The target is a type II toxin-antitoxin system RelE/ParE family toxin from Bacteroidota.

Target sequence: MYSLNIRLLAKEDIQEIVDYYDEKVPTVTDKFLTALFSDIELLKKNPLLFEKKYRDTRVRFMKHFPFGVHYRLVNNKVEILAVLHTSRNPKIWEER

Starting nanobody, numbered sequentially along the chain: EVQLVESGGGLVQAGGSLRLSCVASGITLSSHIVAWYRQPPGNERDWVATIYRRPIIYADSVKGRFTVSRDNAKNTLYLQMNSLEPEDTATYYCWDLKSDIWGQGTLVTVSS

Folding the sequences together gives this model.
Amino acid sequence: MYSLNIRLLAKEDIQEIVDYYDEKVPTVTDKFLTALFSDIELLKKNPLLFEKKYRDTRVRFMKHFPFGVHYRLVNNKVEILAVLHTSRNPKIWEER
Amino acid sequence: EVQLVESGGGLVQAGGSLRLSCVASGITLSSHIVAWYRQPPGNERDWVATIYRRPIIYADSVKGRFTVSRDNAKNTLYLQMNSLEPEDTATYYCWDLKSDIWGQGTLVTVSS
Repeated sequence: MYSLNIRLLAKEDIQEIVDYYDEKVPTVTDKFLTALFSDIELLKKNPLLFEKKYRDTRVRFMKHFPFGVHYRLVNNKVEILAVLHTSRNPKIWEER
Repeated sequence: EVQLVESGGGLVQAGGSLRLSCVASGITLSSHIVAWYRQPPGNERDWVATIYRRPIIYADSVKGRFTVSRDNAKNTLYLQMNSLEPEDTATYYCWDLKSDIWGQGTLVTVSS
């Protein structure tokens, strides 16, 4: 089991998504957060499950939400780098 | 100014229970994504649980043993820790995602 670190930009991504759902469909916010942290727990157990997509960064695409969880394995922890909408240009991912 | 103050830490024997408190000022806890983290001696902070409004999400290592609750009138978050193990020994912090503010922490020591 790896420890977890959610980097600042990923925290901002999460807050932005929560603000969006709270404004549009508040009942979805709770489901999003539950799914997100469940996915993070999966990554802590098996961080190599998904292939590297760019540099040393891997992406877990959320099953029921249009977001990818971008992460890196650093030492003995899973670092969450970003939570980005899957329709965004992959070049934007690399610039983060 | 956002401030989070943890309390309730102490020495407890394995199998015992302890309740931690996190009192917030400068934010309304019920409208923020807030988490408990812990830092074992000599290690990095590790996630324990997250609360936003109603759903409470727990790390696998504490699921079934720890319970988070919130008292909105007191703007206070609680962590009820049961069936404590020596591996739960850590400084426990509460954290607000939006402000990125941490409390100063409260030490929990679990002896065998």

All structures and outcomes here are computational predictions, and none has been tested experimentally.

## Step 1: I33N

I33N, in CDR1, is predicted to be severely damaging compared with the starting design, which remains the reference (the best design so far). The isoleucine rests against target V18 and L33, whereas the mutant yields no reliable model of the complex. A polar amide probably suits this hydrophobic patch poorly.

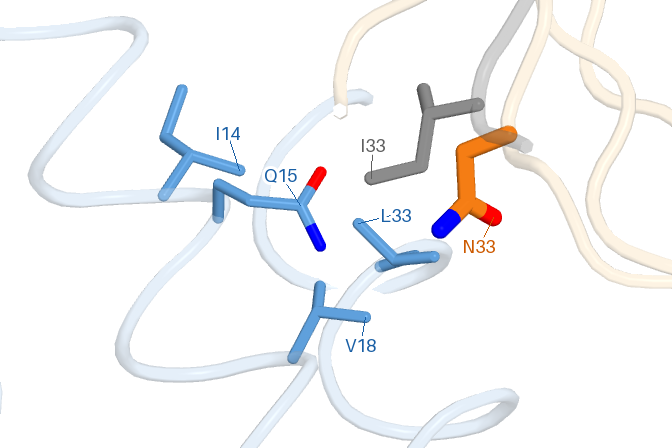
I33N near target I14, Q15, V18 and L33, with the old side chain gray, the new one orange and target residues blue. Throughout, dashed lines are the polar contacts of just the one model drawn; the text counts only contacts that most of the models share.

## Step 2: Y52I, W95Y, D100W

Combining Y52I in CDR2 with W95Y and D100W in CDR3 greatly reduces predicted binding. In the reference, Y52 lies against target V18, T29 and L33 and hydrogen-bonds to D22, while W95 touches target K11 and D100 forms a salt bridge with it. The mutant cannot be placed confidently, and no single mutation can be blamed.

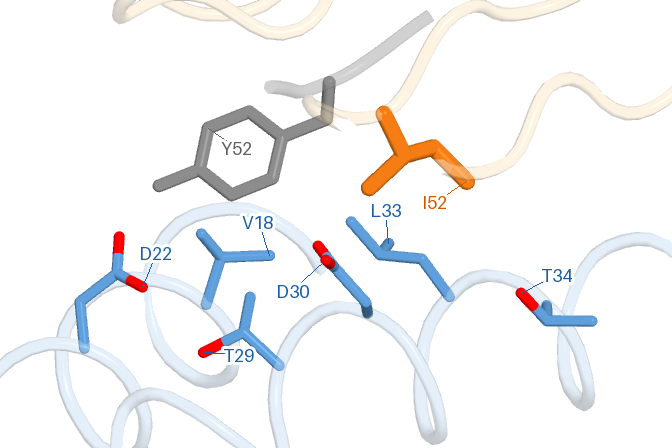
Y52I among target V18, D22, T29 and L33.

## Step 3: A59Y

A59Y, in CDR2, is predicted to be advantageous and joins the reference. Both side chains only graze target E41, so local contacts do not explain the gain. Elsewhere, binder W95 reaches target I6 and F37, and the binder's R45 backbone hydrogen-bonds to target K44. These additions may outweigh the loss of contacts from binder R53 to target P26 and binder I57 to target F37.

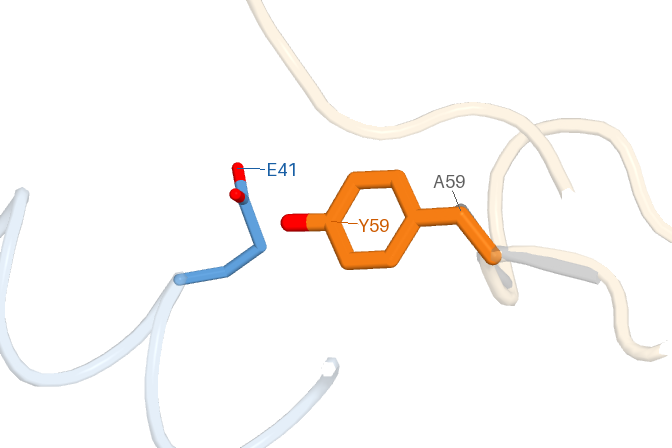
A59Y near target E41, with the old binder laid onto the new pose.

## Step 4: Y52K

Y52K is predicted to be very harmful, and the tyrosine stays. No dependable binding pose emerges. Lysine could in principle pair with target D22, but it probably cannot replace a ring that covers target V18, T29 and L33 while presenting a hydroxyl to that aspartate.

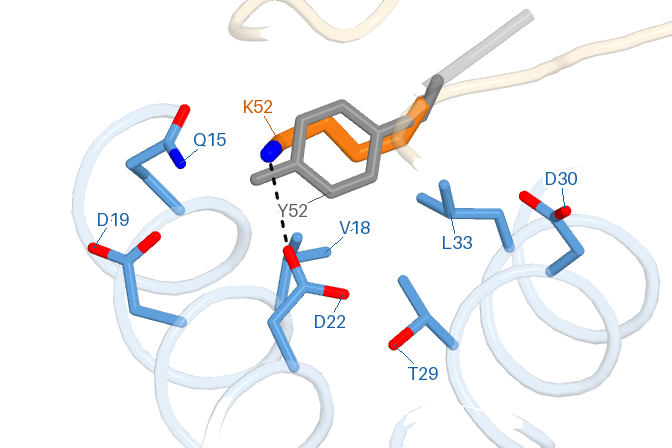
Y52K with target V18, D22, T29 and L33.

## Step 5: D100G

With D100G, predicted binding is improved, and glycine enters the reference. The CDR3 salt bridge to target K11 disappears, as does one between binder R54 and target D30, while binder W47 gains contact with target T34. The contacts give no clear explanation, although exposed salt bridges often contribute little because water competes for both charges.

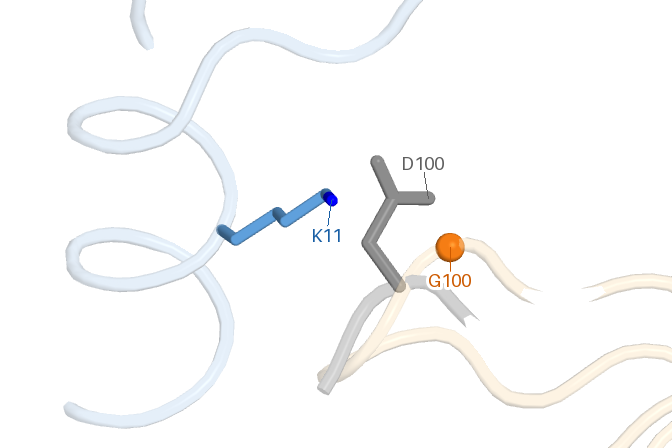
D100G beside target K11.

## Step 6: P55L

The CDR2 mutation P55L is predicted to be harmful and is set aside. Proline sits against target D30, whereas leucine meets target T29. Binder I33 also loses target L33, and binder W47 loses target T34, suggesting that the longer side chain disturbs packing in this pose.

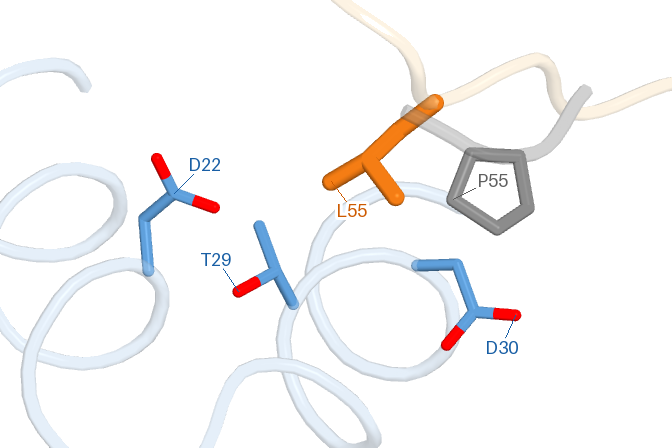
P55L near target D22, T29 and D30.

## Step 7: W95L, S99N, G100D

Predicted binding is sharply reduced by W95L, S99N and G100D together, so the reference stands. Within CDR3, leucine gives up the tryptophan's packing against target I6 and F37, N99 finds no stable partner, and D100 meets target L8 and pairs with K11. The nanobody shifts, bringing its D46 to target S3, L4 and K44 but breaking its R45 backbone hydrogen bond. The mutations' individual effects cannot be separated here.

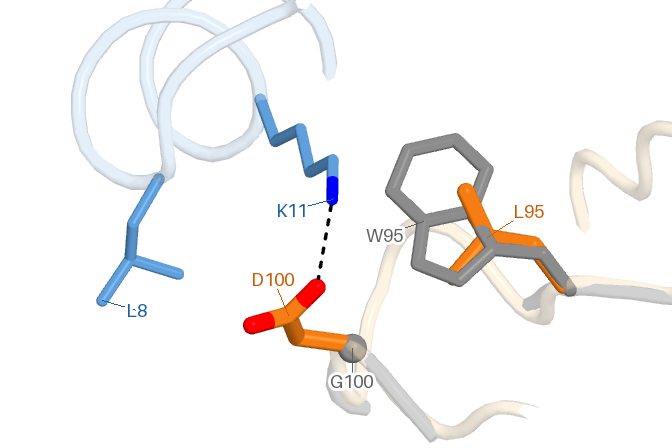
W95L and G100D near target L8 and K11, with the old binder superimposed on the new pose.

## Step 8: W95L

On its own, W95L is predicted to be damaging and is not kept. Tryptophan reaches target I6 and F37, while the smaller leucine makes no lasting contact. New contacts from binder I56 and Y58 apparently do not compensate in this background.

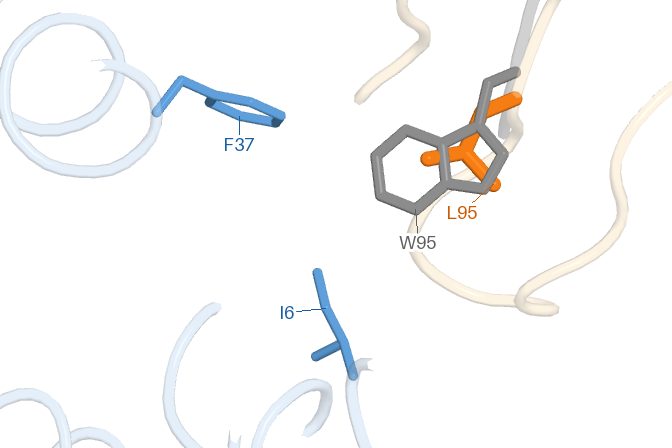
W95L with target I6 and F37.

## Step 9: Y59F

Y59F reduces predicted binding, so the reference keeps its tyrosine. That residue only brushes target S38, and phenylalanine, lacking the hydroxyl, has no consistent partner. Contacts from binder W47 to target T34 and binder I57 to target D30 also vanish, so the effect may be indirect.

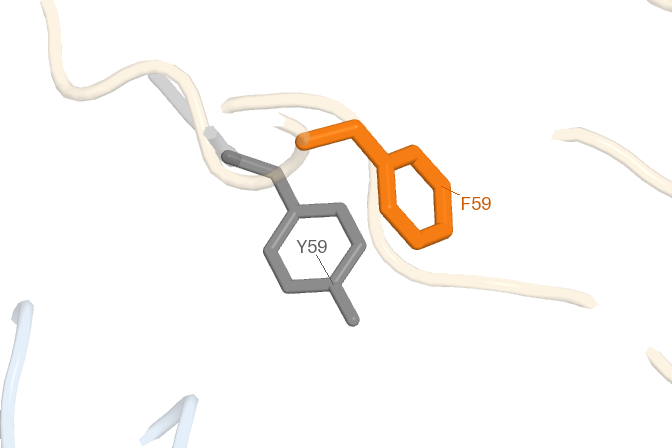
Y59F, with the old binder laid onto the new pose and no target residue close enough to draw.

## Step 10: T50W

T50W, in CDR2, is predicted to be highly damaging and is discarded. Both residues contact target F37, but with tryptophan the nanobody moves, and its framework residues E44, R45 and W47 lose contacts with target M1, K44 and T34, respectively. The space beside F37 is probably too tight for so large a ring.

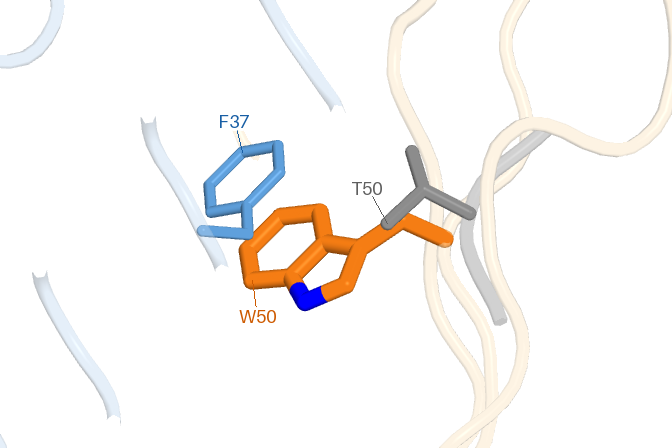
T50W against target F37.

## Step 11: I33F

I33F leaves predicted binding much reduced, and isoleucine is retained. Phenylalanine keeps target L33 but trades V18 for F37. The pose changes, gaining a backbone hydrogen bond from binder R53 and losing those from binder R45 and W47. Taken with I33N, this suggests that the site selects for shape as well as hydrophobicity.

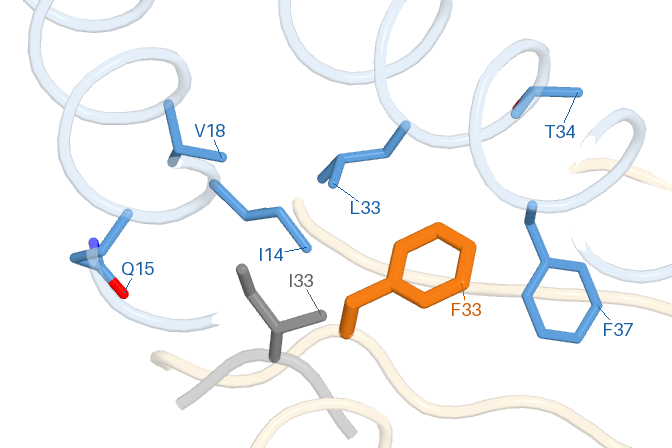
I33F among target V18, L33 and F37.

## Step 12: P55L, W95L, G100D

Together, P55L, W95L and G100D are predicted to be helpful, and all three enter the reference. In a shifted pose, binder L55 adds hydrophobic contact with target L33 to the D30 contact that proline made. Binder L95 relinquishes target I6 and F37, while D100 meets target L8 and restores the K11 salt bridge. Framework D46 touches target S3, hydrogen-bonds to the L4 backbone and pairs with K44.

P55L and W95L were each unfavorable alone, and glycine previously beat aspartate at position 100, so these effects appear to depend on one another. The D46 contacts also arose in step 7 and are evidently not sufficient.

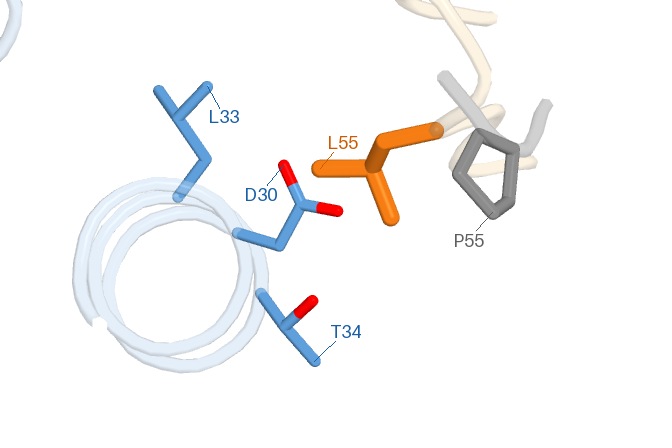
P55L near target D30, L33 and T34, with the old binder overlaid on the new pose.

## Step 13: L55P, I56V, Y59A

The CDR2 combination L55P, I56V and Y59A is predicted to be strongly harmful and is dropped. Proline keeps target D30 but loses L33, and alanine gives up the tyrosine's packing against target E41 and K44. Neither residue at binder position 56 steadily engages the target. Lost packing is a plausible cause, though this step isolates no mutation.

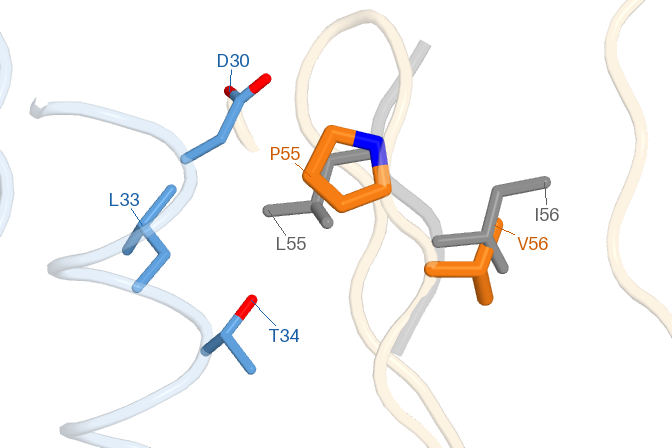
L55P and I56V near target D30, L33 and T34.

## Step 14: Y59G

Predicted binding is essentially unchanged by Y59G, and the reference stays as it is. Glycine loses the ring's packing against target E41 and K44, while neighboring binder D60 exchanges a backbone hydrogen bond to E41 for packing against it. The tyrosine seems dispensable in this pose.

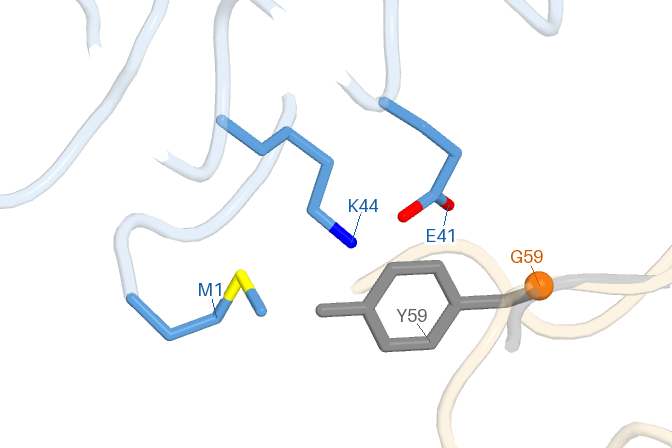
Y59G with target M1, E41 and K44.

## Step 15: Y59A

Y59A is predicted to be tolerated, without displacing the reference. Alanine scarcely reaches target E41, and binder D60 again settles against that glutamate. The large loss in step 13 therefore probably involves L55P or I56V, perhaps in combination with Y59A.

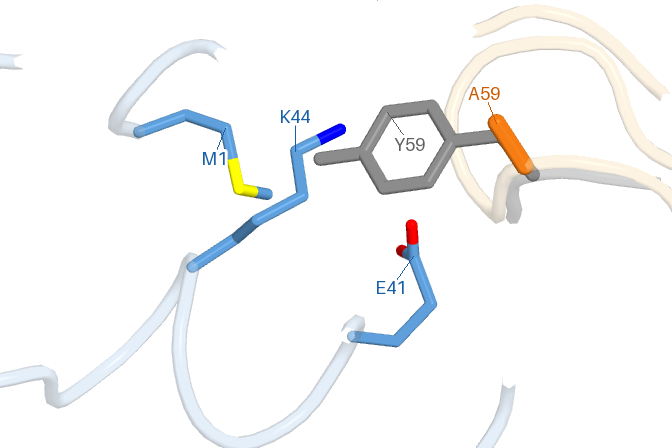
Y59A with target M1, E41 and K44.

## Step 16: R54K, Y58W, Y59M

R54K, Y58W and Y59M are jointly predicted to be harmless, but bring no gain and are not adopted. Binder position 54 has no stable target contact either way, position 58 still skims target E41, and methionine touches target E41 and K44 more lightly than tyrosine. These CDR2 side chains appear peripheral here.

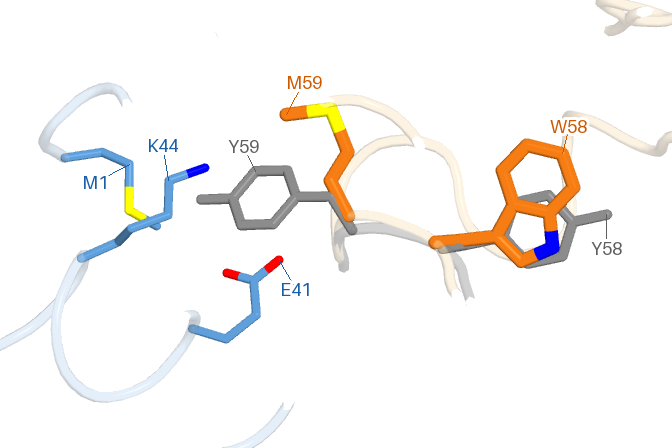
Y59M and Y58W near target M1, E41 and K44.

## The resulting design

The best design is the reference from step 12, with predicted binding greatly improved over the start. It carries P55L, A59Y and W95L, with position 100 back at its original aspartate.

Final sequence: EVQLVESGGGLVQAGGSLRLSCVASGITLSSHIVAWYRQPPGNERDWVATIYRRLIIYYDSVKGRFTVSRDNAKNTLYLQMNSLEPEDTATYYCLDLKSDIWGQGTLVTVSS

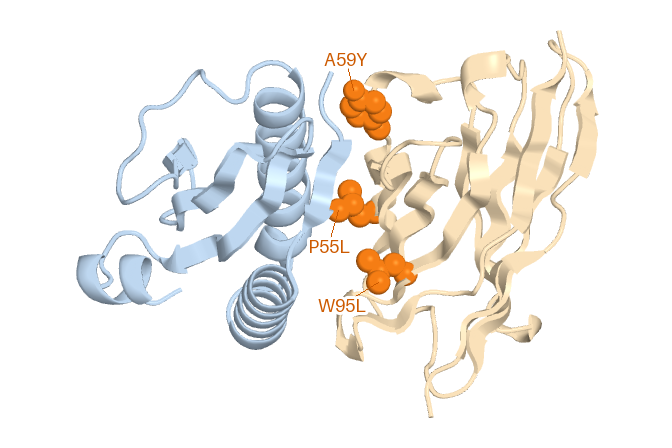
The whole final complex, with the target pale blue, the binder pale orange and side chains that differ from the start as orange spheres.

The predictions favor a binder that covers the target's helical surface around V18, L33 and F37 with well-fitted hydrophobic groups. On the nanobody, that means isoleucine at 33, a compact residue such as threonine at 50, and tyrosine at 52 to combine packing with a hydrogen bond to target D22. Binder W47, I57 and L97 extend the packing, and binder D46, R53 and D60 pair with target K44, D22 and K45, respectively, although none of these was varied.

Leucine at binder position 55 is favored together with leucine at 95 and aspartate at 100, while position 59 becomes permissive in that setting. The predictions argue against asparagine or phenylalanine at 33, lysine at 52, a bulky ring at 50, and introducing either leucine alone.